# Substitutions in a minibinder against a Thermococcus PIN domain protein

The target is a putative nucleic acid-binding PIN domain protein from Thermococcus: MSTFSTGERVFLDTSFILNFLFGDERAVIALEKMIDEGTRFYINPTVIGEVWFQLMANEYVKKHGRYSTYGIREKVGEIKEAINVADEFFSALPELEVVEITERTVEIARRLIEEHNLLPNDAMILASCIQYGIKMIATFDSDFKNVPNIETLP

The starting design is an 80-residue minibinder: MTKEEKVEELEERVEELEEKFEEGGEPLEDLIKEARELRAEIQKAFKEYPEEFGALLAKLGIYELKIKRKAIEEREKEEQ

In silico complex, binder last:
Amino acid sequence: MSTFSTGERVFLDTSFILNFLFGDERAVIALEKMIDEGTRFYINPTVIGEVWFQLMANEYVKKHGRYSTYGIREKVGEIKEAINVADEFFSALPELEVVEITERTVEIARRLIEEHNLLPNDAMILASCIQYGIKMIATFDSDFKNVPNIETLP
Amino acid sequence: MTKEEKVEELEERVEELEEKFEEGGEPLEDLIKEARELRAEIQKAFKEYPEEFGALLAKLGIYELKIKRKAIEEREKEEQ
């Protein structure tokens, strides 16, 4: 019996993508293995938005020495190019699909918040997995480990 | 070696890897191995100087993905 055989479907959470981009060995090794095994990757608009924001926030901190939500909003023009590395990452993956967020996604997410106390973006991410039948999430967020019927990687 | 000299050295090596990949004359398996070795060195520098090496680490990771993608594509063509 083979675990993670050819064609396995895995949703990429924000934390996994960011850890890969910043060279975390666990993320790098896991992604290499999944690619070698022919994994099909999924994200949704919530993940895209979170990755973009974190890259811009990191660029702001690099340039200005501290985190400031006001500063980030004021200085978008200085930091917006930081998102390019995410777009390059998404384009480099061999099999990536962006799944839609629909009214059904929102309904599922609302139940997840009520039943499992998930923060809204985590709930939207998990709701996409449930809606599209994706049972594996690549993540370092421990909140996903407490939800039944979803497996986490690494 | 100074922080600035270490940054320049590692940046040059990532650029050399990029050039080898774009030119296409070297076995992709050798490029992947070279990239992994280079990542290990950059990770050590990143622990000391996170601000200076984070972008470089991301750039290298992207090229590792591109190399693996191309290797998969070439093997699929050879099997046809």
């Amino acid at each position: 019996m083979s675990t993670f055989s050819t064609g396995e479907r895995v949703f990429l959470d924000t934390s996994f993508i960011l850890n890969f981009l910043f060279g975390d060995e666990r993320a790098v090794i896991a992604l290499e293995k999944m690619i070698d095994e022919g994994t099909r990757f999924y994200i949704n608009p919530t993940v895209i938005g979170e990755v973009w924001f974190q890259l811009m926030a990191n660029e702001y901190v690099k340039k200005h020495g501290r985190y400031s939500t006001y500063g980030i909003r004021e200085k978008v023009g200085e930091i917006k190019e930081a998102i390019n590395v995410a777009d390059e990452f998404f384009s480099a993956l061999p099999e990536l699909e962006v799944v839609e967020i629909t009214e059904r996604t929102v309904e599922i997410a609302r139940r997840l918040i009520e039943e499992h106390n998930l923060l809204p973006n985590d709930a939207m991410i998990l709701a996409s997995c449930i809606q599209y039948g994706i049972k594996m999430i690549a993540t370092f967020d421990s909140d996903f480990k407490n939800v039944p019927n979803i497996e986490t990687l690494p | 070696m100074t922080k600035e000299e270490k940054v320049e050295e590692l940046e040059e090596r990532v650029e050399e890897l990029e050039e080898k990949f774009e030119e296409g004359g070297e076995p992709l398996e050798d490029l992947i191995k070279e990239a992994r070795e280079l990542r290990a060195e950059i990770q050590k520098a990143f622990k000391e100087y996170p601000e200076e090496f984070g972008a470089l680490l991301a750039k290298l990771g992207i090229y590792e993905l591109k190399i693996k993608r191309k290797a998969i594509e070439e093997r699929e063509k050879e099997e046809q």

The site is mostly helical. Target Phe20, Leu21, Phe22, Leu31, Ile35, Phe89 and Ala92 form a hydrophobic patch, bordered by acidic Glu25, Glu32 and Asp36 and a loop carrying Leu93 and Pro94. The binder meets it with helices 2 and 3. All structures and binding outcomes here are computed, and none is measured.

Each round alters the parent, the best design so far. Residues below belong to the binder unless labelled as the target's.

## Round 1: Gln43Leu

Gln43, in helix 2, hydrogen bonds to the backbone of target Gly23. In the prediction, Gln43Leu appears to be neutral, and the parent stays. Leucine packs against the same glycine, so nonpolar contact may roughly offset the lost hydrogen bond.

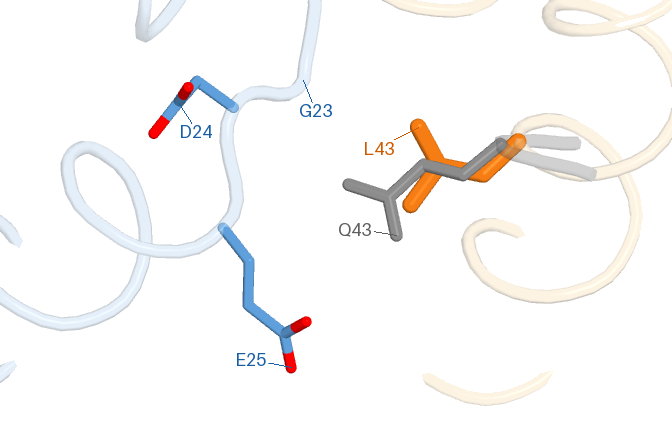
Gln43Leu beside target Gly23, Asp24 and Glu25, with the old side chain gray, the new one orange and target residues blue. These views use one predicted model apiece and draw its polar contacts as dashes; the text goes by what most predictions agree on, which may be fewer bonds.

## Round 2: Arg39Ala

Arg39, in helix 2, rests against target Val28. Applied to the parent, Arg39Ala is predicted to disfavor binding and is discarded. The variant cannot be placed reliably on the target, which suggests that the long arginine side chain helps seat helix 2.

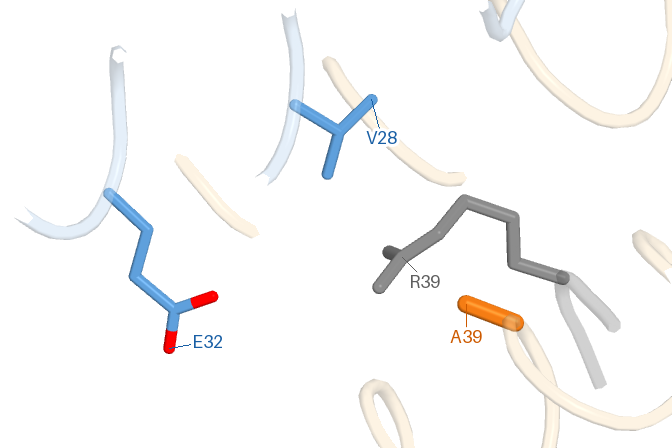
Arg39Ala with target Val28 and Glu32.

## Round 3: Leu57Val and Ile72Val

In helix 3, Leu57 lies against target Phe22 and Gly23, while Ile72 grazes target Ile35. The call for Leu57Val with Ile72Val is that predicted binding is up, and this design becomes the parent.

Val57 keeps only the contact with target Phe22, and Val72 settles onto target Ile35. The smaller side chains may let the helix fit more closely, though neither substitution is tested alone.

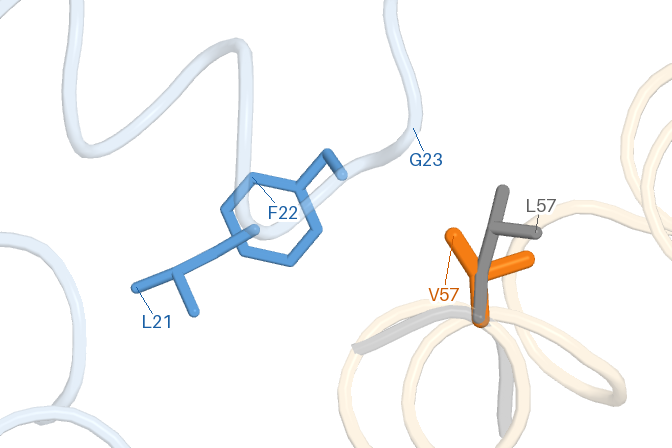
Leu57Val with target Leu21, Phe22 and Gly23.

## Round 4: Phe46Tyr, Glu51Asp and Glu76Lys

Phe46, in helix 2, brushes target Phe22. In helix 3, Glu51 and Glu76 just reach target Lys62 and Phe4, respectively. With all three substitutions in place, the binder is predicted to outbind the parent and replaces it.

Tyr46 and Asp51 keep the same faint contacts, and Lys76 now skims target Glu95. Leu65 gains target Leu93, while Lys68 stops packing against target Asp36. A better charge match at position 76 is possible, but these contacts do not clearly explain the gain.

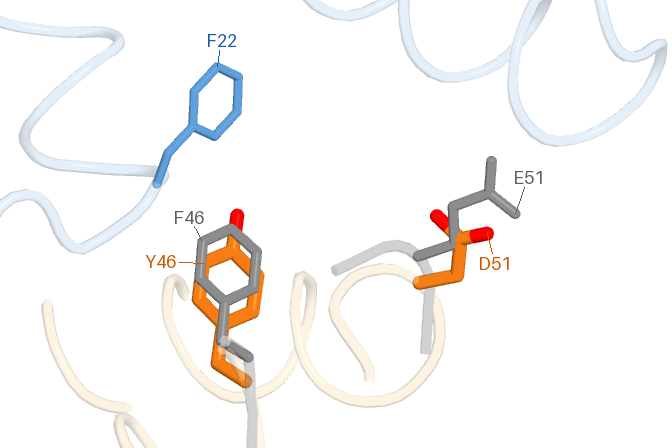
Glu51Asp and Phe46Tyr with target Phe22.

## Round 5: Arg69Ala

Arg69, in helix 3, hydrogen bonds to the backbone of target Ser91 and leans on target Pro94. Given Arg69Ala, modelled binding rises, and the substitution is carried forward.

Alanine keeps the proline contact without the hydrogen bond. Lys68 now packs against target Asp36 and Arg75 bonds to its backbone, while Gln43 and Leu65 lose packing against target Gly23 and Leu93, respectively. Less bulk beside the target loop probably lets helix 3 sit more favorably.

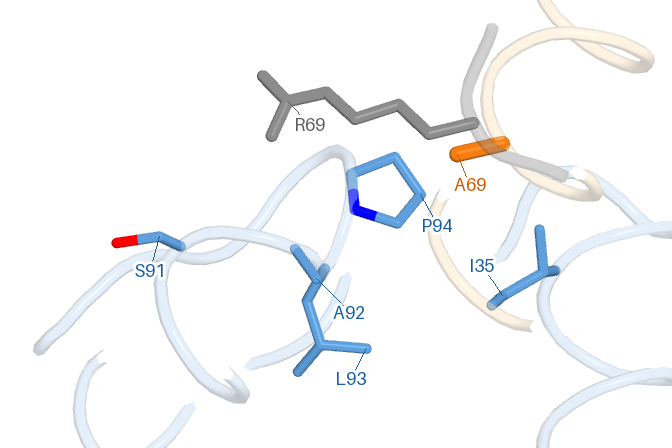
Arg69Ala with target Ile35 and Ser91 through Pro94.

## Round 6: Arg36Gln, Gly61Asn and Glu64Asp

Arg36, in helix 2, forms a salt bridge with target Glu32. In helix 3, Gly61 lightly touches target Phe20, as Glu64 does target Val28. As computed, the substitutions appear to compromise binding, and none is kept.

Gln36 and Asp64 have no lasting target contact, while Asn61 hydrogen bonds to the backbone of target Phe20 and Leu21. Lys59 gains a salt bridge with target Glu88, but Arg39 loses target Val28 and Gln43 its hydrogen bond. The loosening of helix 2 may outweigh the new bonds.

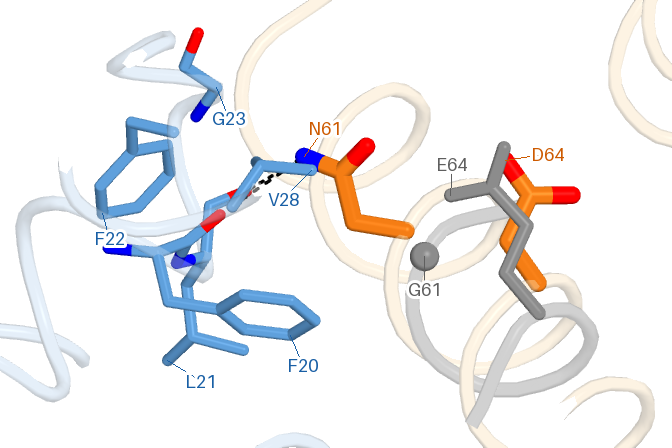
Gly61Asn and Glu64Asp with target Phe20 through Gly23 and Val28.

## Round 7: Arg39Tyr

Arg39 lies against target Val28. Applied to the parent, Arg39Tyr is expected to disfavor binding strongly and is rejected. Tyrosine still meets the valine, and Ile62 gains target Leu21, so the contacts do not explain the loss. A rigid, neutral ring may suit this acidic edge less well than a flexible cation.

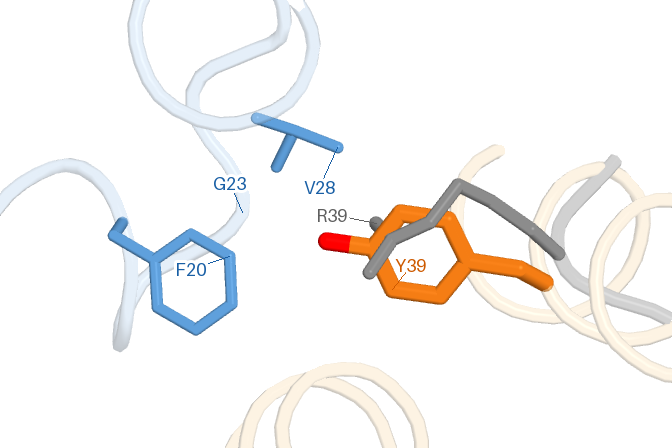
Arg39Tyr with target Phe20, Gly23 and Val28.

## Round 8: Leu60Ala

Leu60, in helix 3, makes no persistent contact with the target. For Leu60Ala, the computed call is that binding is up, making this the new parent.

Ala60 also stays clear of the target. However, Arg39 gains a salt bridge with target Glu25, Ile62 packs against target Leu21, and Glu64 against target Glu32. The effect is probably indirect, perhaps through a shift in how the binder's helices fit together.

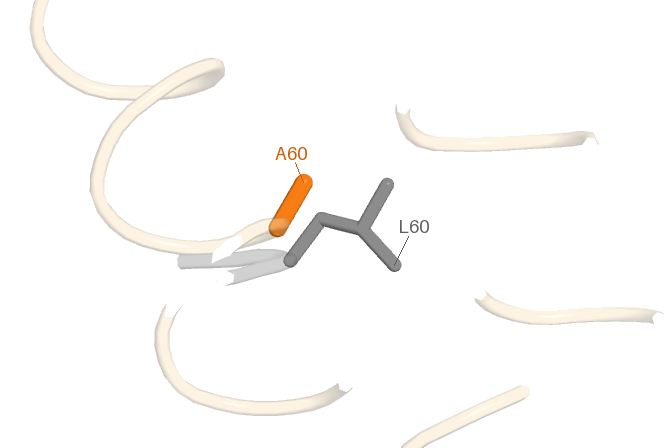
Leu60Ala, with no target residue close enough to draw.

## Round 9: Glu64Lys, Lys66Glu and Ala69Arg

Along helix 3, Glu64 touches the like-charged target Glu32, Lys66 meets target Ala92, and Ala69 meets target Pro94. With these substitutions in place, the binder is predicted to underperform the parent by a wide margin, so the parent stands.

Each position keeps its partner, and Lys64 adds a salt bridge with target Glu32, as Lys76 does with target Glu95. Yet Arg36 loses its bridge, and Leu65 loses target Ile35 and Leu93. Lys64 may compete with Arg36 while Arg69 displaces the helix, but this round cannot separate their effects.

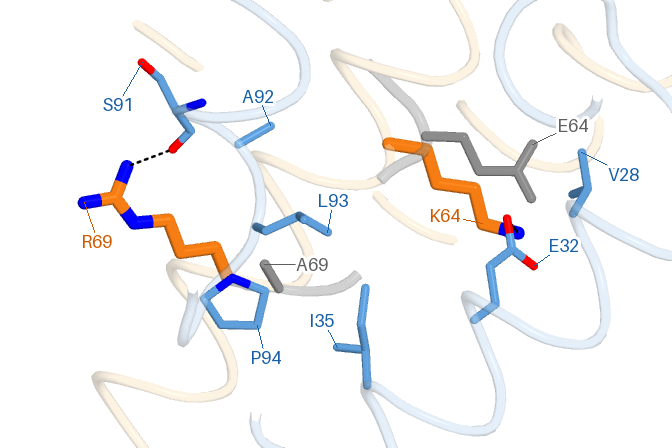
Ala69Arg and Glu64Lys with target Val28, Glu32, Ile35 and Ser91 through Pro94.

## Round 10: Arg39Lys, Ala58Ser and Arg75Asn

Arg39 engages target Glu25 and Val28. In helix 3, Ala58 rests on target Leu21, and Arg75 holds target Asp36 by a salt bridge and a backbone hydrogen bond. Given these substitutions, predicted binding drops sharply, and they are discarded.

Ser58 hydrogen bonds to the backbone of target Leu21, but Lys39 only grazes target Val28 and Asn75 has no stable partner. Lysine fails to keep the bridge to target Glu25, suggesting that position 39 needs arginine's reach or shape as well as its charge.

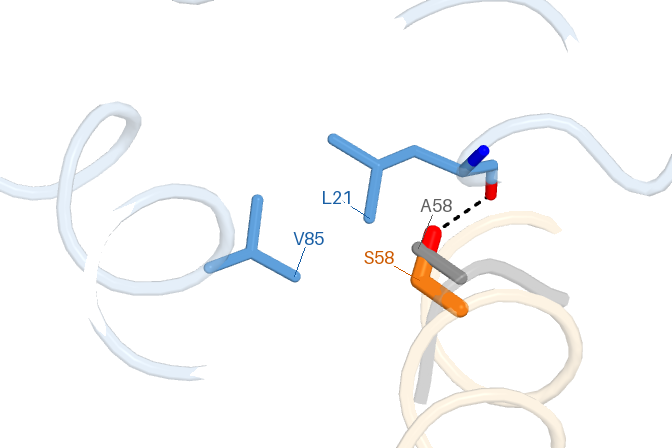
Ala58Ser with target Leu21 and Val85.

## Round 11: Ala58Ser, Leu65Val and Arg75Tyr

Ala58 and Arg75 again start on target Leu21 and Asp36. Leu65, in helix 3, sits among target Phe20, Leu31, Ile35, Phe89, Ala92 and Leu93. In the model, the combination appears to be neutral, and the parent is retained.

Ser58 adds its backbone hydrogen bond, Tyr75 disengages, and Val65 reaches only target Phe20, Leu31 and Ala92. Gains and losses may cancel. Since Ser58 and the loss of Arg75 are tolerated here, Arg39Lys is the likeliest cause of the drop in round 10.

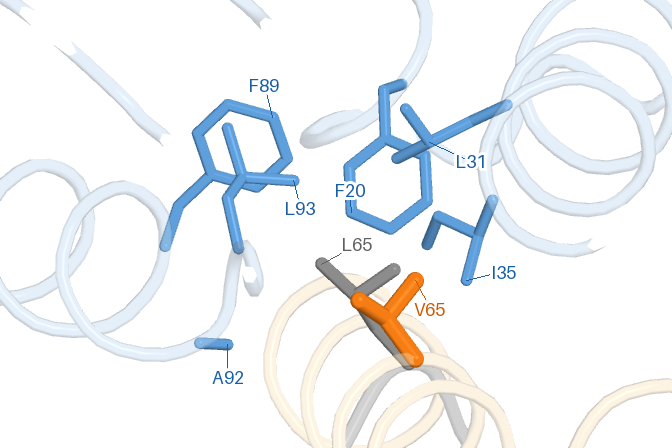
Leu65Val with target Phe20, Leu31, Ile35, Phe89, Ala92 and Leu93.

## Round 12: Ala69Arg

Ala69 sits against target Pro94. Applied alone to the parent, Ala69Arg strongly disfavors predicted binding and is not kept.

Arginine hydrogen bonds to the backbone of target Ser91 and Leu93 and packs against target Leu93 and Pro94. Confining a large, charged side chain against this loop probably costs more than those bonds return, in agreement with rounds 5 and 9.

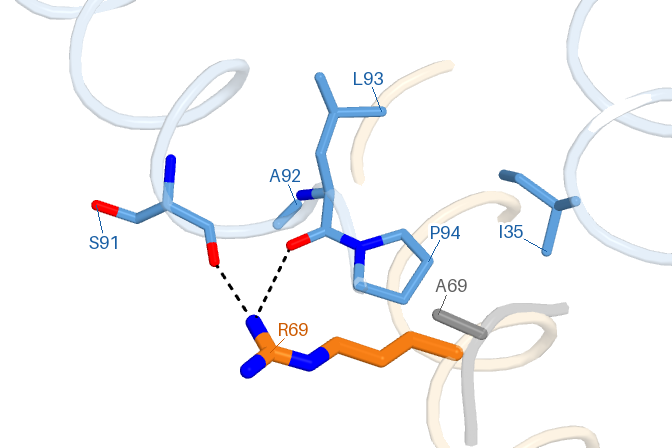
Ala69Arg with target Ile35 and Ser91 through Pro94.

## Round 13: Arg39Tyr

Unlike in round 7, Arg39 now pairs with target Glu25 as well as touching target Val28. The call for Arg39Tyr is that modelled binding is far down, and arginine stays.

Tyrosine keeps the valine contact but cannot form the salt bridge, and Glu64 and Lys68 stop packing against target Glu32. The large loss in both parents suggests that nonpolar contact alone is insufficient here.

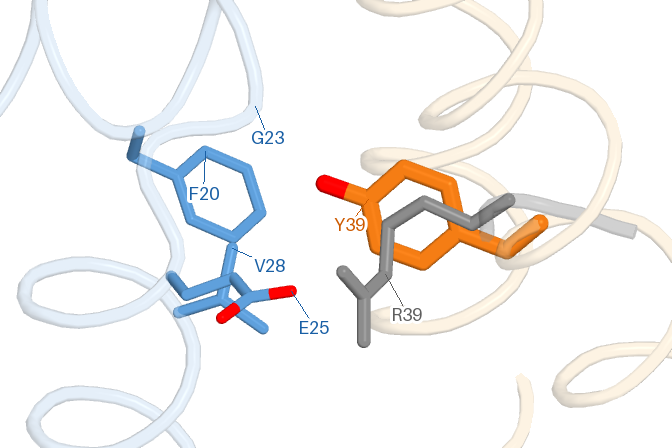
Arg39Tyr with target Phe20, Gly23, Glu25 and Val28.

## Round 14: Asp51Glu, Val57Ser and Leu65Trp

Asp51 lies against target Lys62, Val57 against target Phe22, and Leu65 in the middle of the hydrophobic patch. With these substitutions in place, the binder is expected to fall far short of the parent, which is kept.

No dependable binding arrangement emerges, so there are no contacts to interpret. Tryptophan may be too large for the patch, and serine removes a nonpolar partner for target Phe22, but neither effect is isolated.

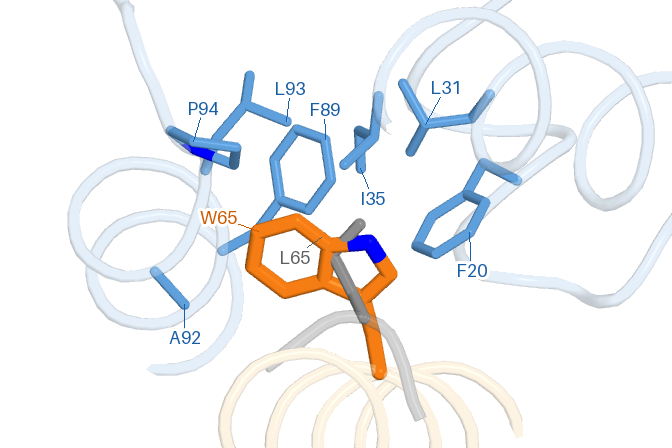
Leu65Trp with target Phe20, Leu31, Ile35, Phe89 and Ala92 through Pro94.

## Round 15: Glu64Arg

Glu64 touches target Glu32, placing negative charges close together. Given Glu64Arg, computed binding drops steeply, and the substitution is rejected.

Arg64 forms salt bridges with target Glu25 and Glu32 and packs against target Val28, which Arg39 no longer does. The new arginine probably intrudes on partners already served by Arg36 and Arg39. As with Lys64 in round 9, an attractive charge pair comes with a neighbor's lost contact.

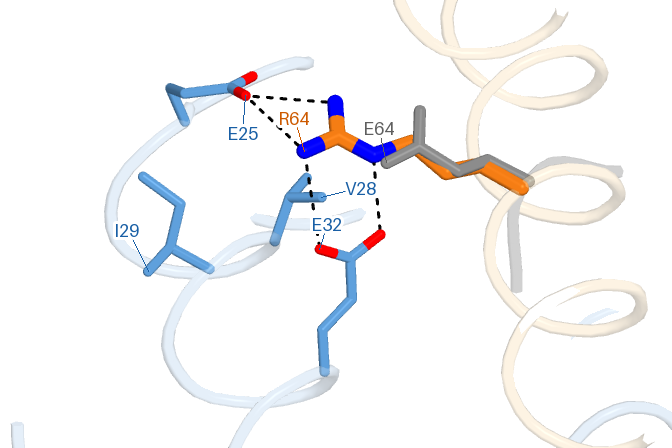
Glu64Arg with target Glu25, Val28, Ile29 and Glu32.

## Round 16: Arg39Tyr and Ala69Arg

Arg39 contacts target Glu25 and Val28, and Ala69 contacts target Pro94. According to the prediction, the paired substitutions appear to compromise binding severely, and the parent is unchanged.

Tyr39 lacks the salt bridge, while Arg69 again bonds to the backbone of target Ser91 and Leu93. Leu65 loses target Ile35 and Leu93, hinting at a poorer seat on the patch. Each substitution is unfavorable alone, and neither rescues the other.

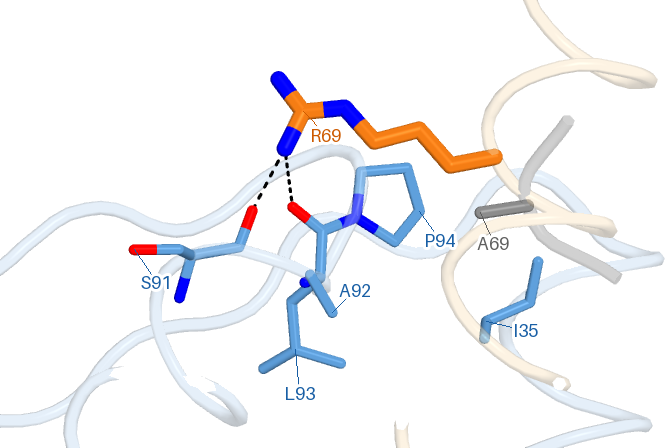
Ala69Arg beside target Ile35, Ser91, Ala92, Leu93 and Pro94.

## Round 17: Arg39Tyr and Gly61Arg

Arg39 spans target Glu25 and Val28, while Gly61 just reaches target Phe20. Applied to the parent, Arg39Tyr with Gly61Arg is predicted to disfavor binding heavily and is discarded.

Arg61 packs against target Phe20 and Val28, but Tyr39 loses steady contact and Leu65 loses target Ile35. Arg39Tyr alone could account for the outcome, so the effect of Gly61Arg remains uncertain.

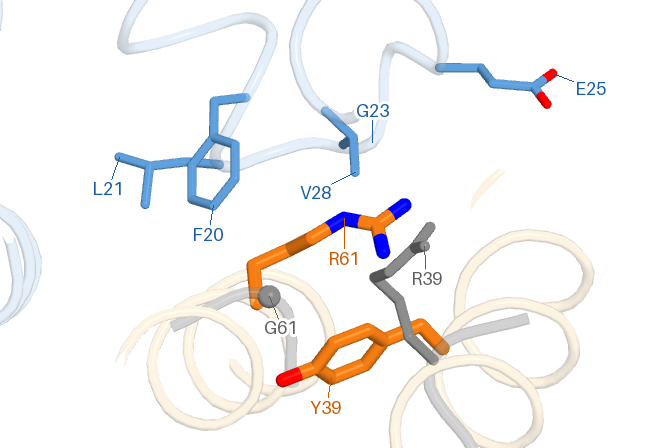
Gly61Arg and Arg39Tyr with target Phe20, Leu21, Gly23, Glu25 and Val28.

## The resulting design

The best design overall comes from round 8: MTKEEKVEELEERVEELEEKFEEGGEPLEDLIKEARELRAEIQKAYKEYPDEFGALVAKAGIYELKIKAKAVEERKKEEQ

It carries Phe46Tyr, Glu51Asp, Leu57Val, Leu60Ala, Arg69Ala, Ile72Val and Glu76Lys. It is predicted to bind far better than the starting design, and its interface is modelled with confidence.

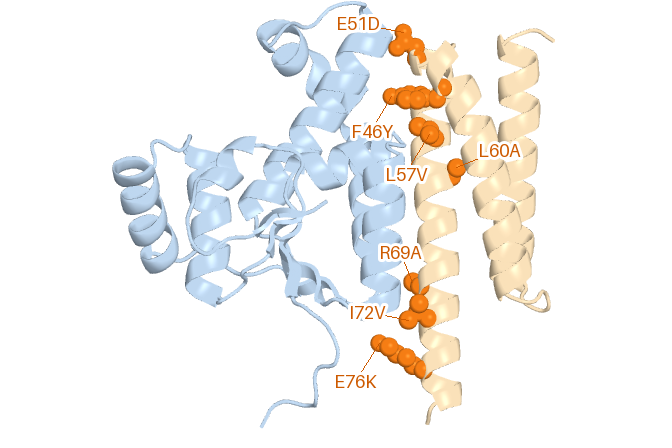
The final complex, with the target pale blue, the binder pale orange and side chains that differ from the start as orange spheres.

## What the target wants from a binder

The predictions favor a helix 3 that presents small and medium nonpolar side chains to the hydrophobic patch. Leu65 occupies the center, supported by Val57, Ala58, Ile62 and Val72. Valine at 65 is tolerated in one combination, whereas tryptophan appears only in a strongly disfavored one. Alanine is preferred to arginine at 69, beside target Pro94, and to leucine at 60, away from direct contact.

At the acidic border, the predictions favor arginine at 39, reaching target Glu25 and Val28; every variant that replaces it fares worse. Arg36 pairs with target Glu32, and Lys68 and Arg75 with target Asp36, although Arg75 seems replaceable. Position 43 accepts glutamine or leucine against target Gly23.

The changes to avoid are replacing Arg39, restoring arginine at 69 and putting a positive charge at 64. Enlarging Gly61 also finds no support, though it is never tested alone. On this surface, an added hydrogen bond or salt bridge often accompanies weaker predicted binding, so each is best judged by what it displaces.